# Side-chain preferences of a minibinder against a restriction endonuclease domain-containing protein

The target is a bacterial restriction endonuclease domain-containing protein: MQISLRKKRVNMEISQLLVPNYGRNNLEWSIDDNWIMINEFKLPKGWVNKRIDSPLYNKPLTPLLIEIPSGYPNVAPQNFYAEQKLQCGTDFITHYFDRPGSGIPSINKYTEHGWAWLCIHIKAWDNKTNFAKGDNLLTICKLIFDILSDKRNARRNFYG

The starting design is a 90-residue minibinder: SNVSMEFLKTFPPEVREKIAAIDKDLGDNYVDMSKKEQDEKAAALFQLIAENINDIDHLKELAKAFVAVDLMAPEQAQAIFKKYAAKLEQ

The site runs from the target's N-terminal tail into a helical stretch that mixes hydrophobic and basic side chains, with Arg24, Trp29 and Phe131 nearby. The binder meets it mainly through helices 2 and 4 and its loops. All structures and binding outcomes here are computed, not measured. Each design is built from, and compared with, the best so far, called the reference.

## Helix 2 and the flanking loops

In G27E+K35A, binder Gly27 originally hydrogen-bonds through its backbone to target Asn11, while Lys35 grazes target Gln16. With both mutations in place, the binder is predicted to underperform the reference. Glu27 pairs with target Lys7 but approaches target Asp32, whose like charge may offset the gain.

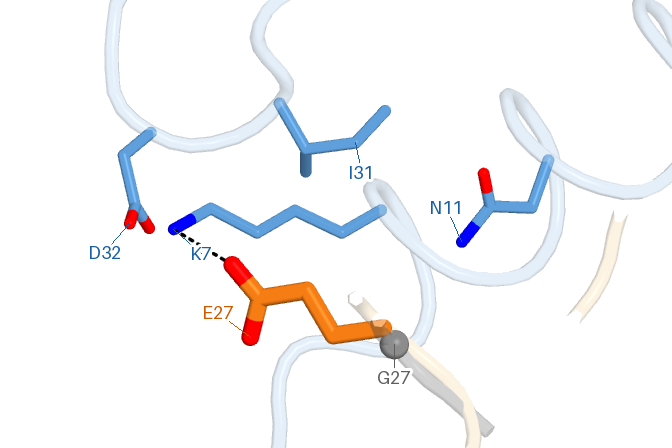
G27E is shown with the old residue in gray, the new in orange, and target Lys7, Asn11, Ile31 and Asp32 in blue. Throughout, dashed lines are the polar contacts of just the one model drawn; the text follows the consensus of the predictions, so the two can differ.

A68Y+D70R replaces Ala68, which skims target Arg9 and Thr129, and Asp70, which rests against target Thr129, Asn130 and Phe131. The computed effect is strongly unfavorable. No reliable pose emerges, so added bulk and reversed charge both remain possible causes.

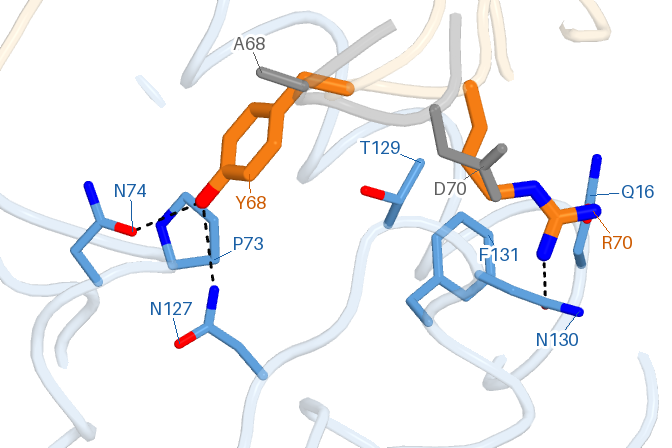
A68Y+D70R is shown near target Thr129, Asn130 and Phe131.

N2S+L71E alters Asn2, which contacts target Ser4 and Arg6, and Leu71, which lies against target Lys8 and Met12. The variant is modelled as roughly equivalent to the reference. Glu71 adds a salt bridge to target Lys8, perhaps balancing packing lost elsewhere.

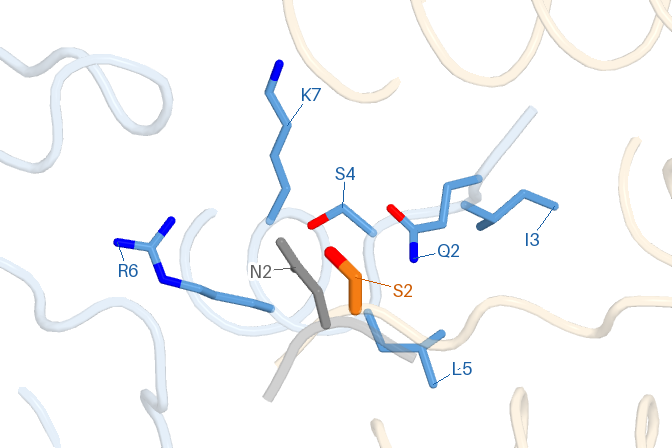
N2S is shown beside target residues Gln2 to Lys7.

A20F+V31A changes Ala20, marginally touching target Met1, and Val31, seated against target Ile14, Ser15 and Trp29. Predicted binding is far worse than that of the reference. The binder cannot be placed confidently; alanine may leave the patch underfilled, or phenylalanine may crowd the target's tail.

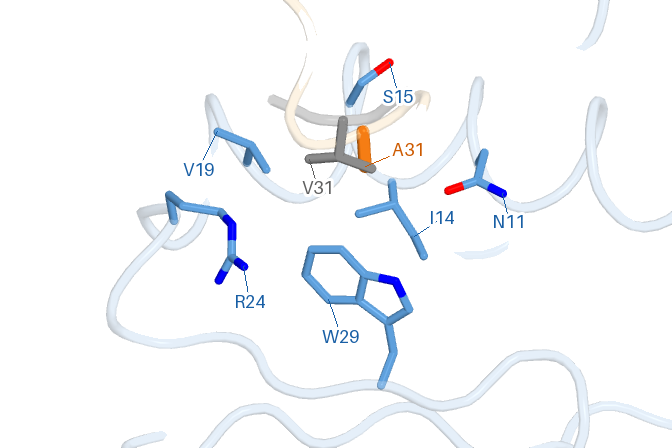
V31A is shown with target Ile14, Ser15 and Trp29.

L8I+V31H replaces the same valine along with Leu8, a helix 1 contact of target Ile3. With this pair, the binder is expected to fall far short of the reference. Again there is no dependable pose, though a polar ring plausibly suits the largely hydrophobic patch poorly.

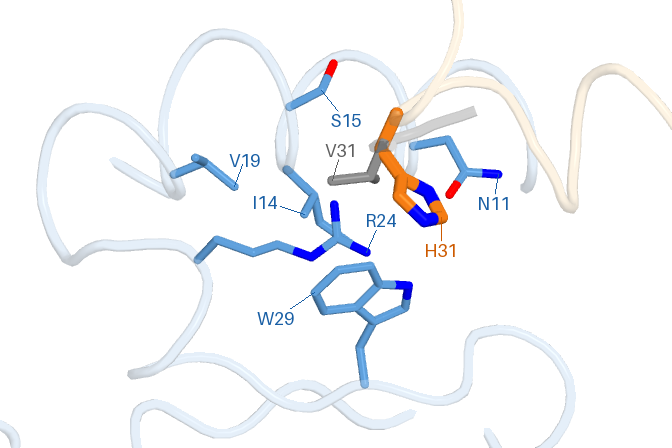
V31H is shown with target Ile14, Ser15 and Trp29.

L8M+V69W changes Leu8 together with Val69, which touches target Leu5 and makes a backbone hydrogen bond to target Arg9. The predicted effect is neutral. That bond disappears, but Met8 and Trp69 keep their hydrophobic partners, suggesting some freedom of shape at both positions.

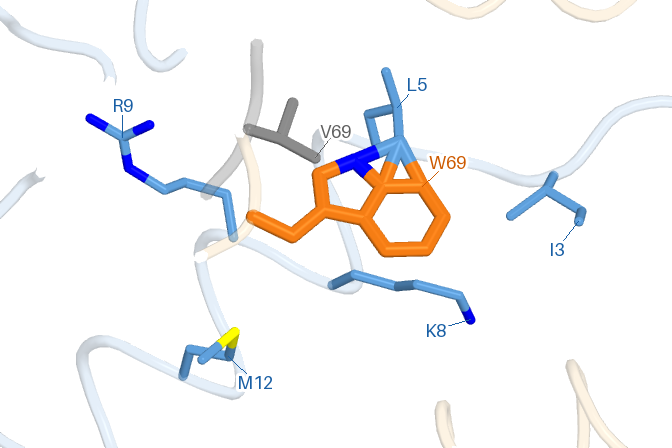
V69W is shown with target Leu5, Lys8 and Arg9.

I19V+L71T shortens Ile19, lying on target Met1 and Ile3, and Leu71, on target Lys8 and Met12. The variant behaves like the reference in prediction. Val19 keeps both contacts while Thr71 largely withdraws, so leucine at 71 seems dispensable.

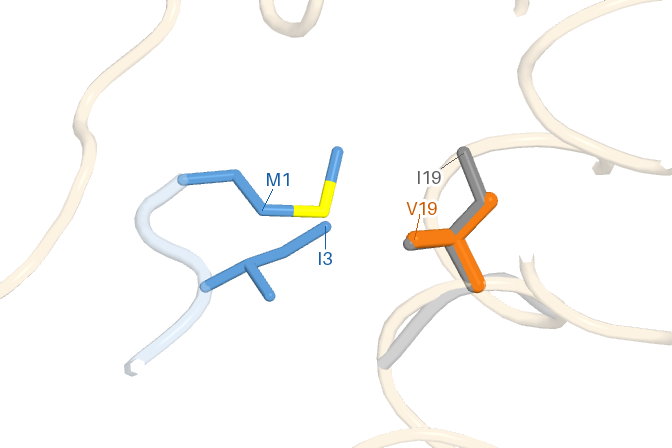
I19V is shown beside target Met1 and Ile3.

## Around target Lys7, Lys8 and Arg9

I22L+G27D changes Ile22, which has no persistent target contact, and Gly27, the backbone partner of target Asn11. Predicted binding is far better, and this design becomes the reference. Asp27 keeps the hydrogen bond, lies against target Lys7 and forms a salt bridge with target Lys8. Leu22 still makes no lasting contact, so the charge pair is the likelier explanation, although neither mutation is tested alone.

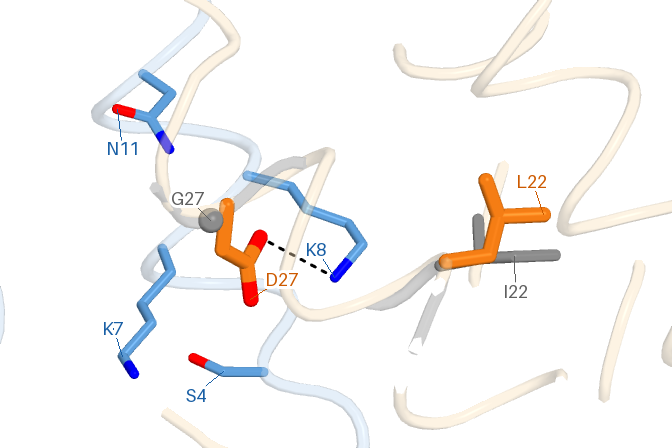
I22L+G27D is shown with target Ser4, Lys7, Lys8 and Asn11.

V69I+D70N alters Val69, against target Leu5 and Arg9, and Asp70, against target Thr129 to Phe131. With these mutations, the binder is predicted to match the reference. Ile69 meets target Leu5 and Lys8, and Asn70 retains only target Thr129, suggesting that the charge at 70 is not essential.

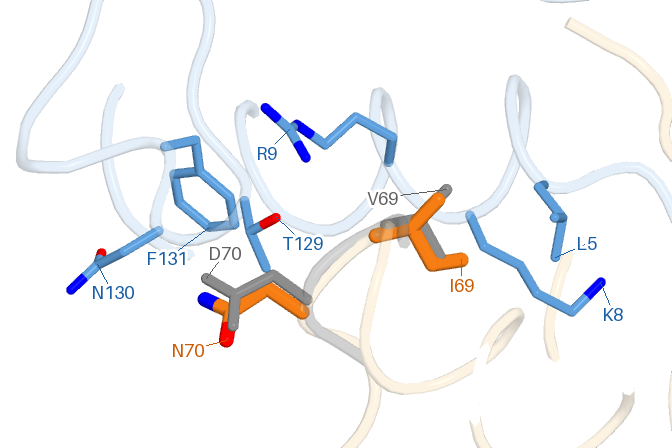
V69I+D70N is shown with target Leu5, Lys8, Arg9 and Thr129.

A20L+D27M replaces Ala20, near target Met1, and Asp27, paired with target Lys8. The modelled effect is strongly unfavorable. Leu20 now reaches target Met1, and Met27 still contacts target Lys7 and Asn11, but these contacts apparently cannot replace the lost salt bridge.

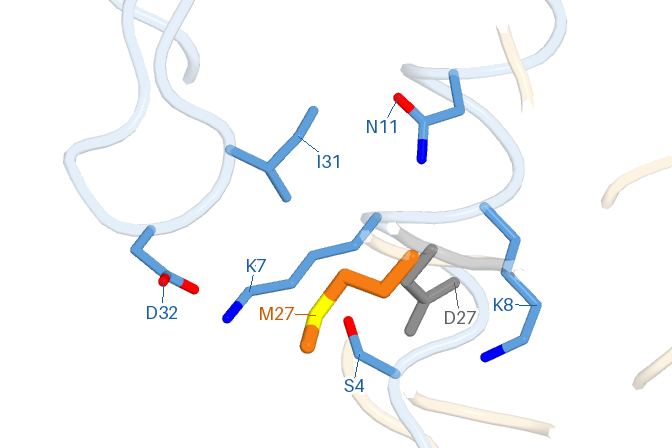
D27M is shown with target Lys7, Lys8 and Asn11.

S1A+L26M changes two lightly engaged residues: Ser1, near target Arg6 and Ser70, and Leu26, near target Lys8 and Asn11. The variant is predicted to be a weaker binder. Met26 settles against target Lys8 while binder Tyr30 loses target Ser15, but the contacts offer no clear explanation.

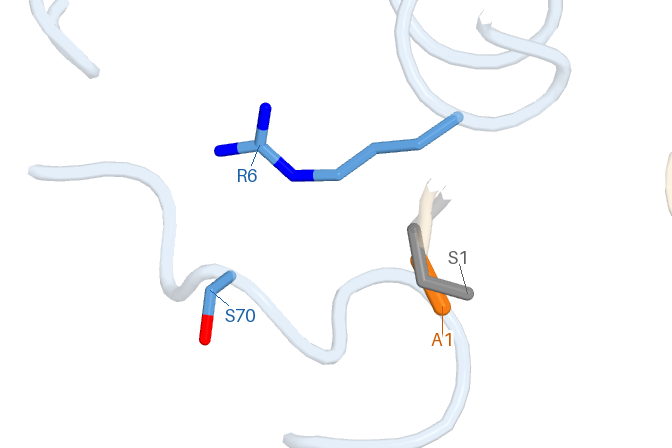
S1A is shown with target Arg6 and Ser70.

## The end of helix 2 and the target's tail

V3P+Y30F replaces Val3, which touches target Leu5 and pairs backbones with target Ile3, and Tyr30, which covers target Asn11, Met12 and Ser15. Computed binding is better, making this design the reference. Phe30 keeps the same partners; Pro3 mostly disengages, while binder Asn2 and Ala65 take up target Leu5. The gain could reflect this rearrangement or the removal of a hydroxyl that is costly to bury.

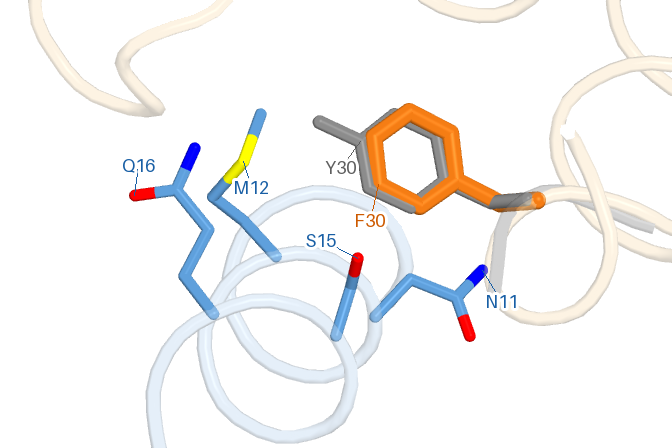
Y30F is shown with target Asn11, Met12, Ser15 and Gln16.

D32V+L45F changes binder Asp32, salt-bridged to target Arg24, and Leu45 in helix 3, which brushes target Lys8. With both in place, the binder is predicted to trail the reference by a wide margin. Phe45 gains packing against target Ile3 and Lys8, but Val32 loses the salt bridge, probably the larger effect.

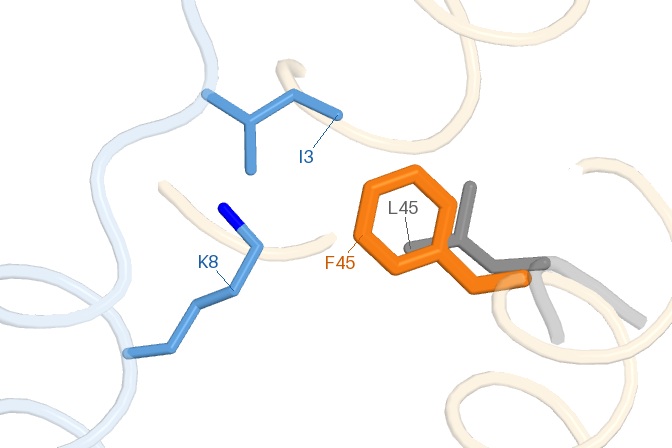
L45F is shown with target Ile3 and Lys8.

R16E+D32L replaces that aspartate again, along with Arg16, which rests on target Met1. The expected effect on binding is unfavorable. Glu16 adds a hydrogen bond to the Met1 backbone, whereas Leu32 hardly reaches target Arg24, again pointing to the missing charge pair.

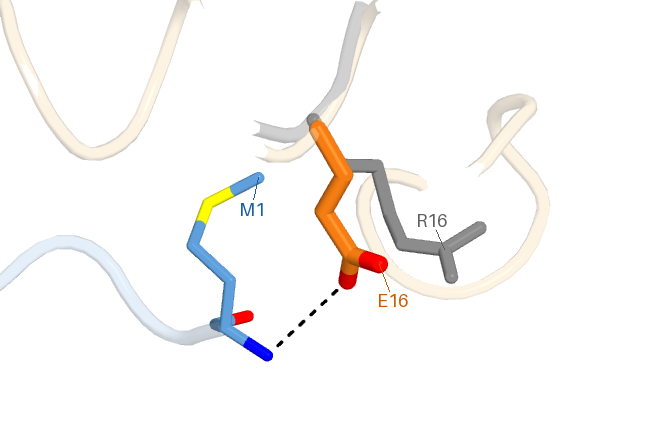
R16E is shown beside target Met1.

V31I+A65D enlarges Val31, on target Ile14, Ser15 and Trp29, and Ala65, on target Leu5. The variant is modelled as a poorer binder. Ile31 additionally touches target Asn11, and Asp65 puts a charge against target Leu5; either crowding or the cost of desolvating that charge could be responsible.

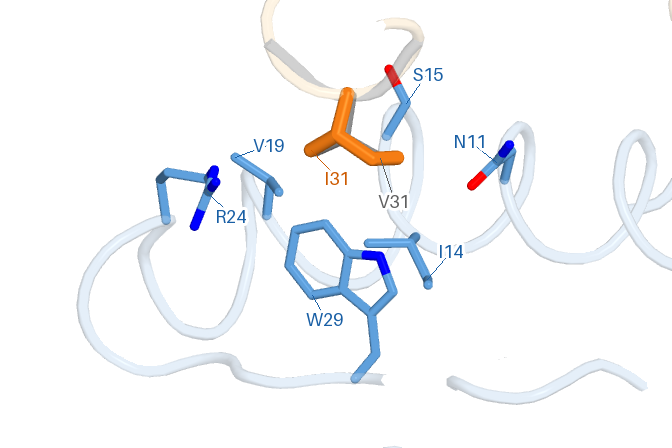
V31I is shown with target Asn11, Ile14, Ser15 and Trp29.

F30L+V31T changes the neighbors that together cover target Asn11, Met12, Ile14, Ser15 and Trp29. Predicted binding is far below that of the reference. Both keep their partners, so the loss may lie in contact quality: leucine lacks the broad ring, and threonine swaps a methyl for a hydroxyl.

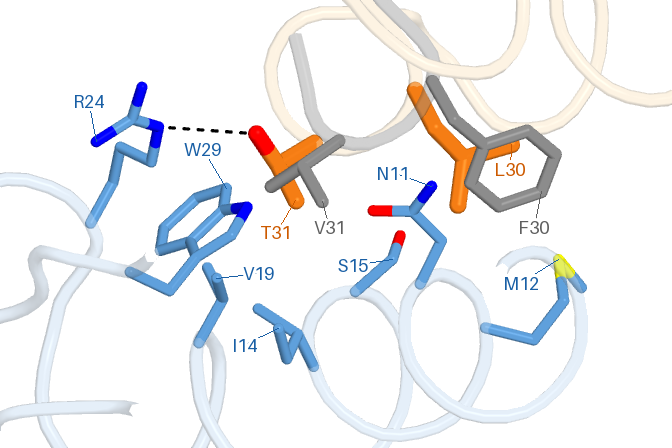
F30L+V31T is shown with target Met12, Ile14, Ser15 and Trp29.

## The middle of helix 2

S1L+D27E alters Ser1, now grazing target Asn74, and Asp27, the partner of target Lys8. With these mutations, the binder is expected to do far worse than the reference. Leu1 meets target Pro73, while Glu27 switches its salt bridge to target Lys7 and nears target Asp32. As with G27E, the longer acid seems to misplace its charge.

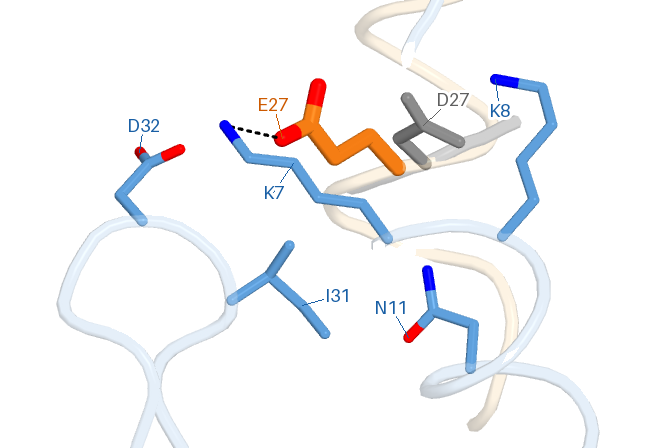
D27E is shown with target Lys7, Lys8, Ile31 and Asp32.

D23E+D27P replaces both aspartates paired with target Lys8, of which Asp23 also touches target Ile3. The predicted effect is severely unfavorable. No trustworthy pose results; proline removes a charge and may distort helix 2, though Glu23 could also contribute.

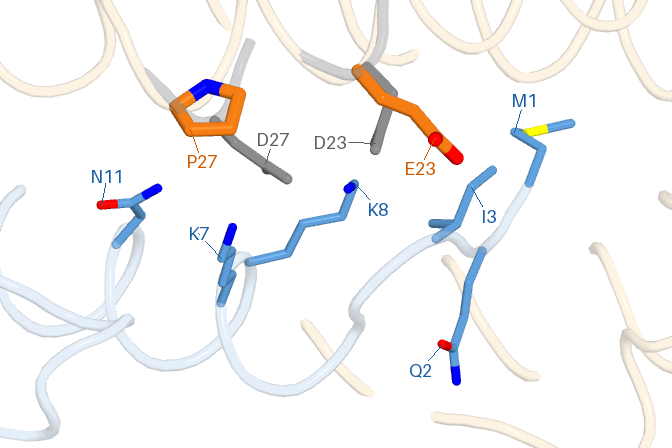
D23E+D27P is overlaid on the reference pose, with target Ile3, Lys7, Lys8 and Asn11.

## The interface as a whole

The best design overall carries V3P+I22L+G27D+Y30F and is predicted, with a confident pose, to bind far better than the starting design: SNPSMEFLKTFPPEVREKIAALDKDLDDNFVDMSKKEQDEKAAALFQLIAENINDIDHLKELAKAFVAVDLMAPEQAQAIFKKYAAKLEQ

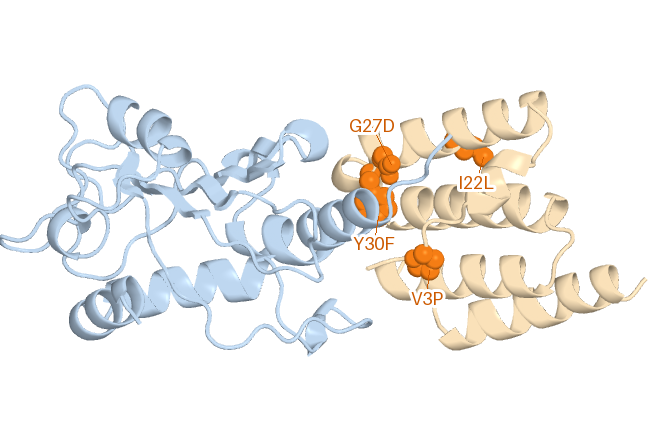
The final complex is shown with the target in pale blue, the binder in pale orange and the mutated side chains as orange spheres.

Because the mutations come in pairs, preferences at single positions are inferences. The predictions favor a helix 2 that combines well-placed acids with a hydrophobic pair: Asp23 and Asp27 at target Lys8, Asp32 at target Arg24, phenylalanine at 30 over target Met12, and a compact valine at 31 against target Ile14 and Trp29. Binder positions 8, 19 and 69 supply nonpolar contacts to the target's N-terminal region with more latitude in shape, and position 71 accepts polar residues.

The predictions disfavor a longer acid or an uncharged residue at 27, a hydrophobic residue at 32, and smaller, larger or more polar replacements at 31. More tentatively, they argue against bulk at 20, loss of the ring at 30, and tyrosine at 68 combined with arginine at 70.